The binder covered a surface formed by an N-terminal helix of the target, the start of a second helix, and the neighbouring loops and strands. The target was a nucleotidyltransferase domain-containing protein from Actinomycetota, possibly a single domain of it, and the binder was a nanobody (VHH). All structures and binding outcomes described here were computed, and no affinity was measured.

Target sequence: MSTRADASLEQVLAAAGARFAYLFGSRASGQARADSDADIAVMPTRELGLRAQARLAQGLARALAVPDLDLVLLDRATLELRGHIVQTGRLLFSADEPARVAFEVRTRSEYLDFLPTLKALERAYLAQVARHGL

Starting nanobody: QVQLQESGGGLVQPGGSLRLSCAASGRTFGIDASSWFRQAPGKEREFVAVANWDPGNTFYADSVQGRFTVSRDDAKNTVYLQMNSLKPEDTAVYYCAIYEFDSDGDYNEYWGQGTQVTVSS

A model of the two together, with the target as the first chain:
């Protein structure tokens, strides 16, 4: 079978003005079931309107032959989510590789700087739960 | 209202070349991206090429990589598909599409009516 699906993926992303895109979640880790949703993160060149977002999600779902798709826009994602995607995701598409590398470097740097704070807060919360029986 | 007209199709021998044109008329605010698709009789429409004109990248289907080239003449609101080393399997109706973003970050998609390319000895 041809890799025509990959070419359709590139058309959908390029038409929407995507700089780059990642697959993440269970499909990126190889733990997806056949009927699992796909998780795709996209960095656009400009903020996308609601209709453009819906069209992008629909086009990606068709290109990947999946029943549903969770779309994340990286220009609006939290640091925690961006860090997760950079660390565990798989690159699907890049139309601006210098921007992609800069994004990954900055995200890893910010995420690693923040991680000790997150772990400290997690420990404090779990200690509170143990004392109070939440 | 934007309208697209493809031209430049025709009958050509294997190994030959054609240049397709896709001229946009009507009111446009700029072409942000363009694509080419093709459809052979009895087959589904097939991706050929796409260009994002900002930041300026192009992508091609594997079957045409190295043989086809997309370009743009912004002053004429025209997009071109240069097709070299044509093969019988390139025979199809070729469609041009353009994508134009508005101020809300949504975009409109406009399609041409198609132009026939036939590659036969």
């Amino acid at each position: 079978m041809s890799t025509r699906a990959d070419a359709s993926l590139e058309q959908v992303l390029a038409a929407a003005g995507a700089r780059f895109a990642y697959l993440f979640g269970s499909r990126a880790s190889g733990q997806a079931r056949a009927d699992s949703d796909a998780d795709i993160a996209v960095m656009p060149t400009r903020e996308l309107g609601l209709r453009a977002q819906a069209r992008l999600a629909q086009g990606l779902a068709r290109a990947l032959a999946v029943p549903d798709l969770d779309l994340v826009l990286l220009d609006r994602a939290t640091l925690e989510l961006r860090g997760h995607i950079v660390q565990t995701g798989r690159l699907l598409f890049s139309a601006d590789e210098p921007a992609r590398v800069a994004f990954e470097v900055r995200t890893r740097s910010e995420y690693l700087d923040f991680l000790p704070t997150l772990k400290a807060l997690e420990r404090a919360y779990l200690a509170q739960v143990a004392r109070h029986g939440l | 209202q934007v309208q697209l007209q493809e031209s430049g199709g025709g009958l050509v021998q294997p190994g030959g070349s054609l240049r397709l044109s896709c001229a946009a008329s009507g009111r446009t605010f700029g072409i942000d991206a363009s694509s080419w698709f093709r459809q052979a009789p009895g087959k589904e429409r097939e991706f050929v090429a796409v260009a994002n004109w900002d930041p300026g990248n192009t992508f091609y289907a594997d079957s045409v990589q190295g043989r086809f080239t997309v370009s743009r003449d912004d002053a004429k609101n025209t997009v071109y598909l240069q097709m070299n080393s044509l093969k019988p399997e390139d025979t199809a109706v070729y469609y041009c599409a353009i994508y134009e973003f508005d101020s809300d970050g949504d975009y409109n998609e406009y399609w041409g009516q198609g132009t026939q390319v036939t590659v036969s000895s």

Residues are numbered sequentially along each chain, without an antibody numbering scheme. Every mutation was in the binder and was compared with the current lead, initially the starting nanobody.

The first trial, P55V, replaced a CDR2 proline that only grazed target T45 and A95. As a variant of the starting design, P55V was predicted to be a stronger binder. The valine packed against T45, suggesting that its branched, nonpolar side chain reached this loop better than the proline ring. This variant became the current lead.

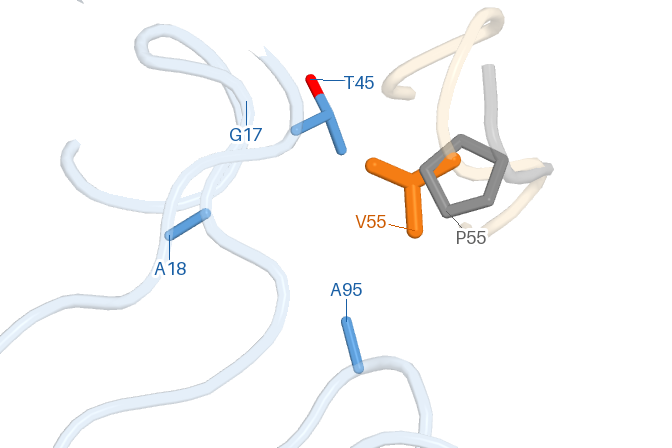
P55V beside target G17, A18, T45 and A95, with the old side chain gray, the new one orange and target residues blue. Dashes in these pictures mark polar contacts in a single prediction; the text counts only contacts that most of the models share.

D54L altered the adjacent CDR2 aspartate, which was in marginal contact with target T45 and R46. The variant was predicted to associate much less readily than the current lead. Leucine made no stable contact, and the salt bridge from binder D32 to target R46 also disappeared. A hydrophobic group was probably a poor substitute for an acid beside this arginine.

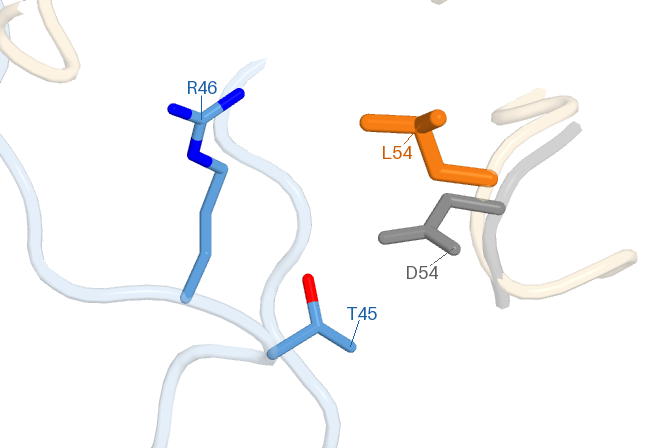
D54L beside target T45 and R46.

Y107W enlarged a CDR3 tyrosine that packed against target A16, A52 and R55 and formed a backbone hydrogen bond with R55. For this variant, the predicted affinity declined sharply. No reliable binding arrangement emerged, so the cause was uncertain, but the larger indole may not have fitted between the two target helices.

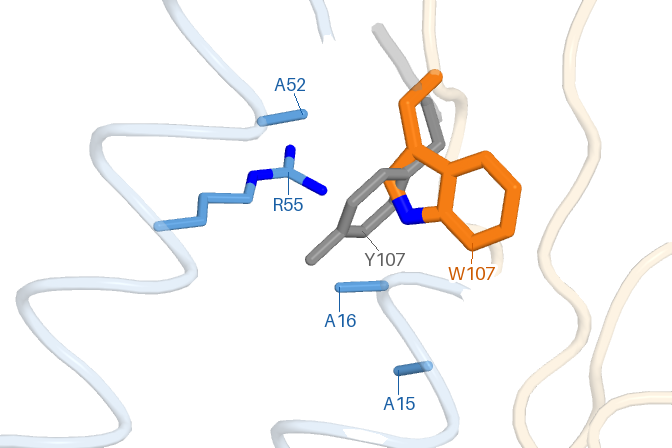
Y107W, overlaid on the lead's pose, with target A15, A16, A52 and R55.

V55S placed a small hydroxyl side chain where the CDR2 valine rested on target T45. As a variant of the current lead, it was predicted to be a far weaker binder, and it could not be placed on the target with confidence. Together with the proline and valine results, this suggested that the position needed nonpolar bulk.

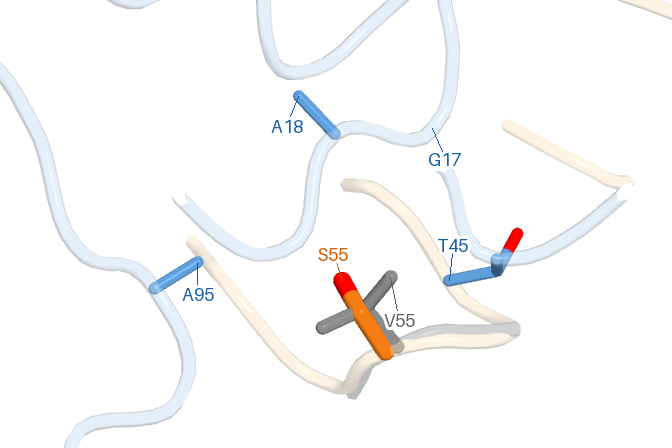
V55S, overlaid on the lead's pose, with target G17, A18, T45 and A95.

G105N added a side chain to a CDR3 glycine whose backbone was hydrogen-bonded to that of target G49. The variant was expected to associate about as readily as the current lead. Asparagine kept that bond, packed against target R46, E47 and L48, and hydrogen-bonded to the E47 backbone. Binder A33, V55 and F59 also gained contacts with target A15, A95 and A14, respectively. The contacts did not explain the lack of benefit, and glycine was retained.

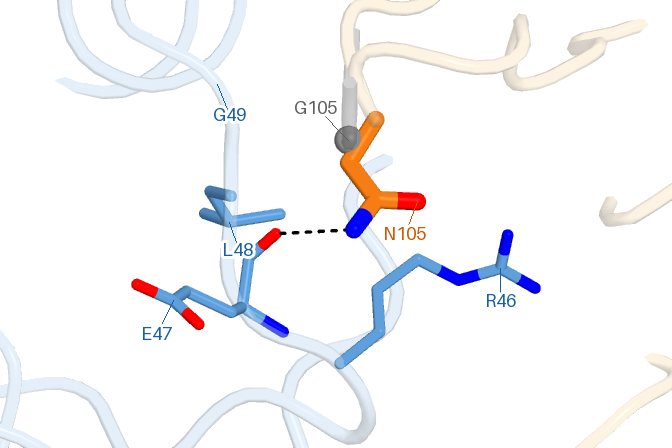
G105N beside target R46, E47, L48 and G49.

Y107D introduced an acid in place of the CDR3 ring lying against target A16, A52 and R55. The predicted affinity fell steeply, and the model yielded no dependable pose. A possible charge pairing with R55 apparently could not replace the ring's packing on the alanines. Since tryptophan had also fared poorly, both size and aromatic character seemed to matter.

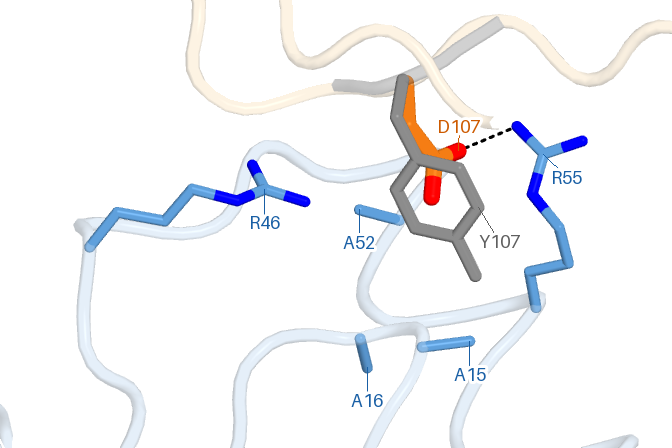
Y107D beside target A15, A16, R46, A52 and R55.

E109S removed the CDR3 carboxylate that formed a salt bridge with target R55. The variant was predicted to be a much weaker binder than the current lead, with no well-defined position on the target. Serine is short and uncharged, so loss of the ion pair was the likely cause.

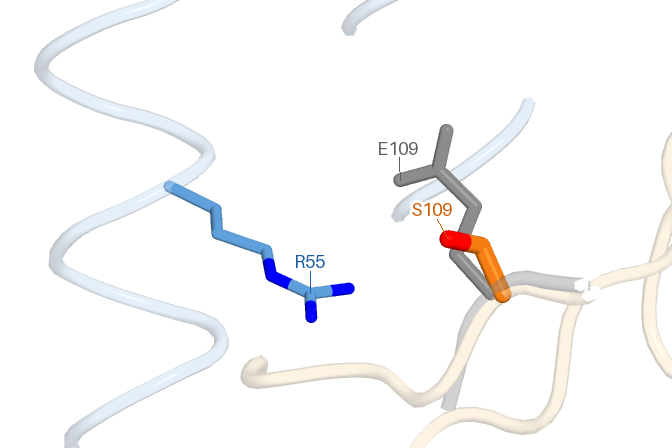
E109S, overlaid on the lead's pose, with target R55.

D106I replaced a CDR3 aspartate that packed on target G49 and R51, hydrogen-bonded to the backbone of L50, R51 and A52, and formed a salt bridge with R51. The variant was predicted to associate far less readily, and its placement was unresolved. The first turn of a helix exposes backbone NH groups that a carboxylate can cap. The aspartate probably served this role on the target's second helix, which isoleucine could not do.

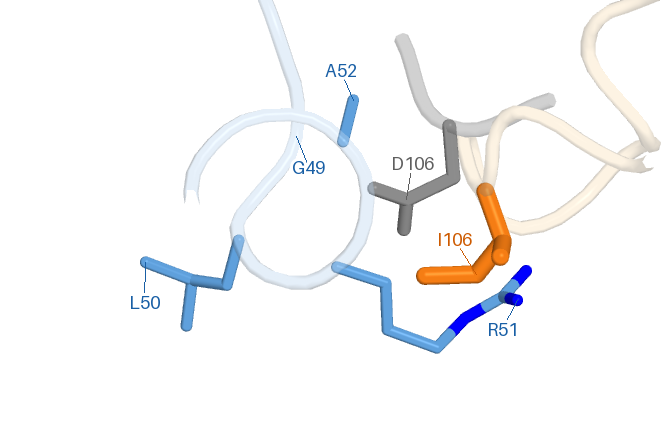
D106I, overlaid on the lead's pose, with target G49, L50, R51 and A52.

N52F substituted an aromatic ring for the CDR2 asparagine that hydrogen-bonded to the backbone of target A14. The predicted affinity dropped markedly. The nanobody adopted a different pose, with the phenylalanine against target V105 and R108, outside the original site. The ring could not supply the hydrogen bond and was probably too large for the space beside A14.

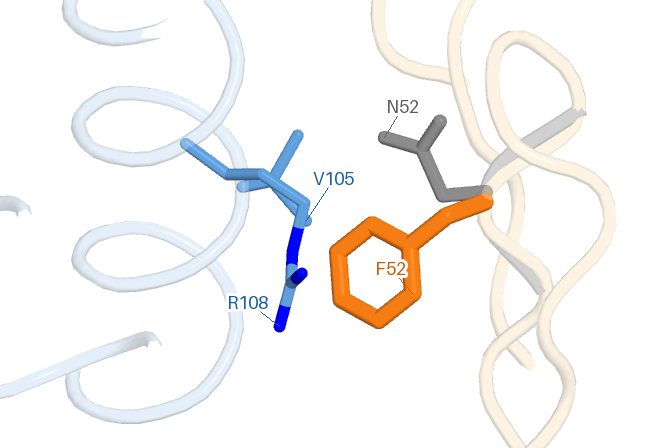
N52F with target V105 and R108, the earlier binder overlaid on the variant's pose.

G105L put a hydrophobic side chain on the CDR3 glycine that paired with the backbone of target G49. As a variant of the current lead, G105L was predicted to be a far weaker binder, and no trustworthy complex was obtained. Because asparagine had been tolerated, a side chain as such was not the obstacle. Leucine may have suited the exposed target backbone poorly, or resisted a turn geometry that glycine and asparagine adopt more easily.

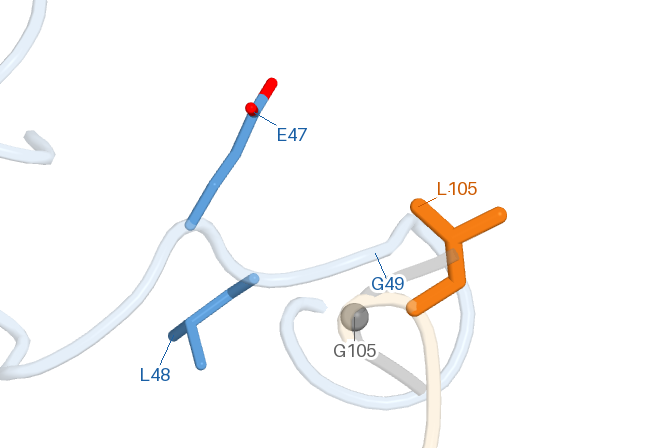
G105L beside target E47, L48 and G49.

D54N neutralized the CDR2 aspartate at the edge of target T45 and R46 while nearly preserving its shape. The variant was expected to associate much less readily than the current lead and had no convincing pose. With both a polar and a nonpolar replacement disfavored, the negative charge appeared important, presumably through attraction to R46, despite the limited direct contact.

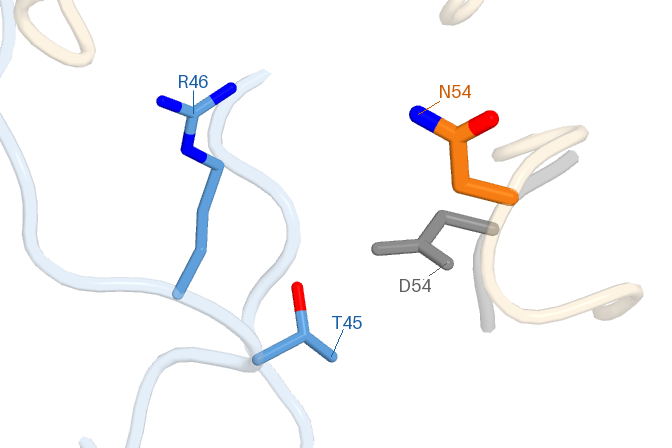
D54N beside target T45 and R46.

N52W exchanged the CDR2 asparagine bonded to the target A14 backbone for tryptophan. The predicted affinity declined, though less severely than with phenylalanine. The nanobody again bound in another pose, with the indole against target E104, V105 and R108. That both aromatic residues displaced it suggested that the original site had little room at this position.

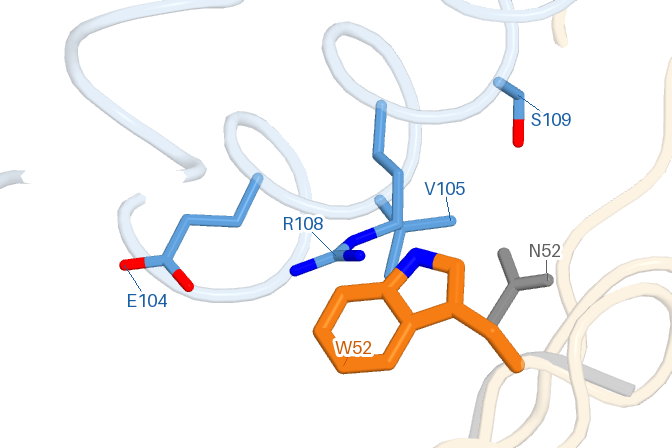
N52W with target E104, V105, R108 and S109, the earlier binder overlaid on the variant's pose.

F59L replaced a CDR2 phenylalanine that packed against target E10, F93 and A95. The variant was predicted to be a much weaker binder than the current lead. Leucine reached only F93, and the pose shifted. Binder F47 and V50 left target Q11, and binder D106 lost its bond to the target L50 backbone. New contacts from binder F47, Y107 and E109 to target E10, A15 and Q11, respectively, did not compensate. The broad, flat ring had probably helped set the nanobody's orientation.

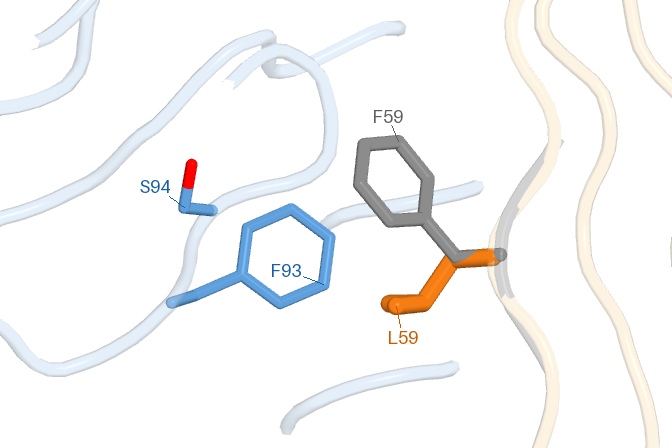
F59L with target F93 and S94, the earlier binder overlaid on the variant's pose.

N57H changed a CDR2 asparagine that lay against target A95. The variant was predicted to associate more readily than the current lead. Histidine kept the A95 contact, packed on target F93 and hydrogen-bonded to target E10. Nearby, binder V55 gained target R19 and A95, binder F59 lost F93 and A95, and binder N52 traded its hydrogen bond to target A14 for packing. The imidazole probably suited this mixed surface by offering both a flat ring and a hydrogen-bond donor. The P55V/N57H design became the current lead.

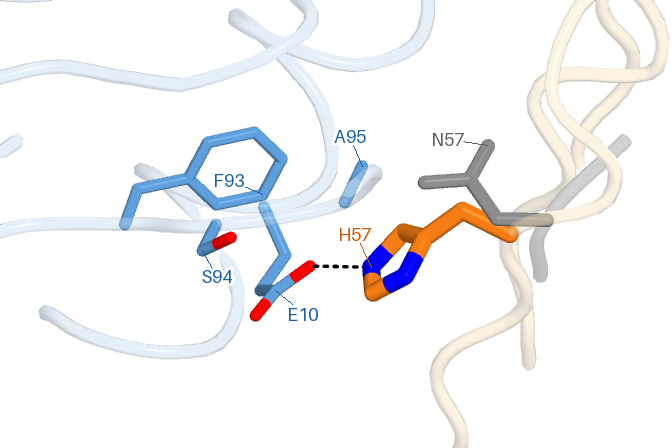
N57H beside target E10, F93, S94 and A95.

N108D added a negative charge at a CDR3 position that only brushed target R51 and R55. The predicted affinity held steady. The aspartate formed a salt bridge with R51, but an exposed ion pair may repay little more than the cost of displacing water, particularly with binder D106 and E109 already nearby. The mutation was not carried forward.

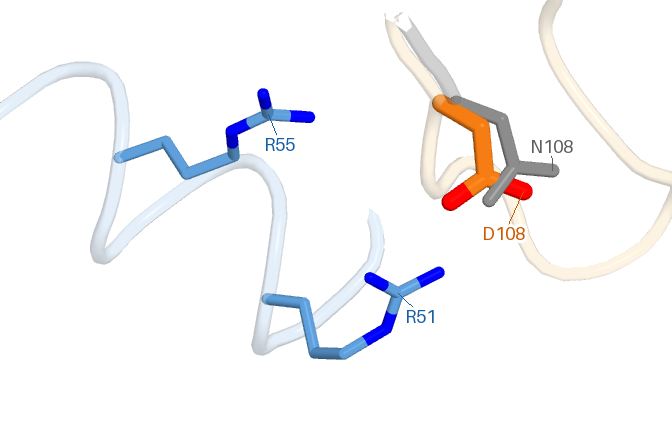
N108D beside target R51 and R55.

E100L replaced a CDR3 glutamate that had no persistent contact with the target. The variant was predicted to be about as effective a binder as the current lead. Leucine likewise made no lasting contact, which probably explained why so large a chemical change mattered so little. Glutamate was retained.

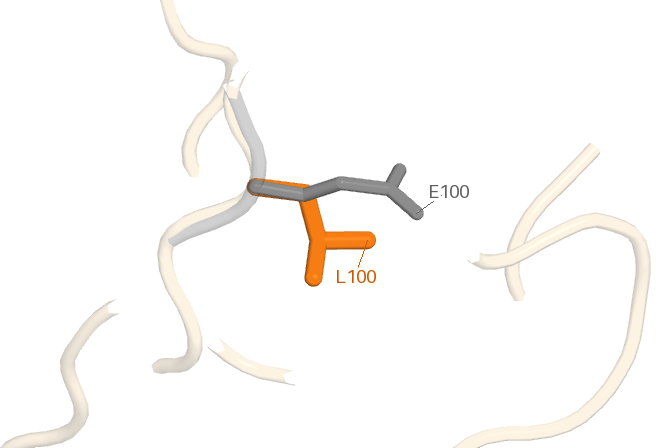
E100L, with no target residue close enough to be drawn.

F101M exchanged the CDR3 ring packed against target A16, R46 and L48 for a flexible chain. The variant was predicted to associate far less readily than the current lead. Methionine kept only the R46 contact. In CDR2, V50 lost target E10 and D54 lost a hydrogen bond to target T45, while V55 gained target G17 and N52 reverted from packing on target A14 to bonding with its backbone. A rigid ring was probably needed to span the gap between helix and loop.

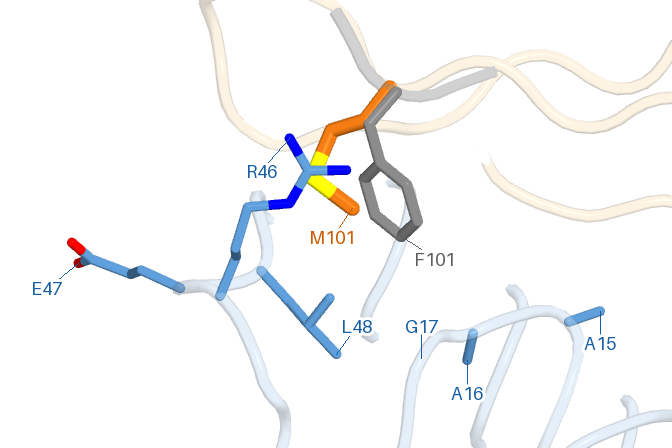
F101M beside target A15, A16, G17, R46, E47 and L48.

V50S made a small polar residue of the CDR2 valine that packed against target E10, Q11 and A14. The predicted affinity declined. Serine scarcely reached these residues, binder F59 lost target D6, and binder E109 lost its salt bridge with target R55. Weaker packing against the first helix probably loosened the wider interface, and the current lead was kept.

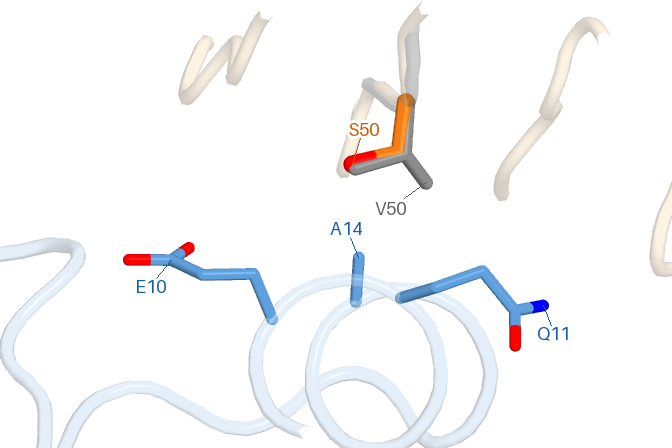
V50S beside target E10, Q11 and A14.

The best design overall was P55V/N57H. It was predicted to bind far more strongly than the starting nanobody, although its modelled interface was only moderately confident.

Final nanobody: QVQLQESGGGLVQPGGSLRLSCAASGRTFGIDASSWFRQAPGKEREFVAVANWDVGHTFYADSVQGRFTVSRDDAKNTVYLQMNSLKPEDTAVYYCAIYEFDSDGDYNEYWGQGTQVTVSS

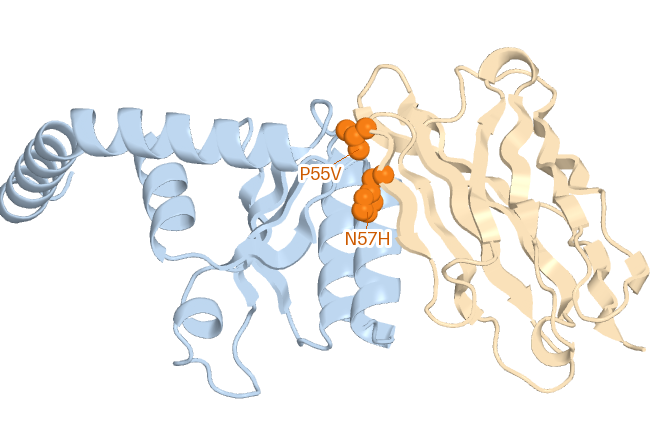
The final complex, with the target pale blue, the binder pale orange and the side chains that differ from the start as orange spheres.

The predictions favored acidic residues facing the target's basic patch: binder D54 beside target R46, D106 capping the helix at target L50 to A52, and E109 pairing with target R55. Binder D32 also paired with R46 but was never varied. They favored aromatic rings of the original size at binder F59, F101 and Y107, and nonpolar packing from valines at binder positions 50 and 55. Histidine was preferred at binder position 57, where it linked target E10 with F93 and A95. Binder F37, F47 and Y99 also contacted the first helix but were untested.

The predictions argued against removing the charges at binder positions 54, 106 and 109, replacing the rings at 59, 101 and 107, or shrinking either valine to serine. They also disfavored bulky aromatics in place of N52, and leucine at position 105, where glycine or asparagine was acceptable. Binder positions 100 and 108 tolerated the changes tried, and the extra contacts from G105N and N108D brought no predicted gain.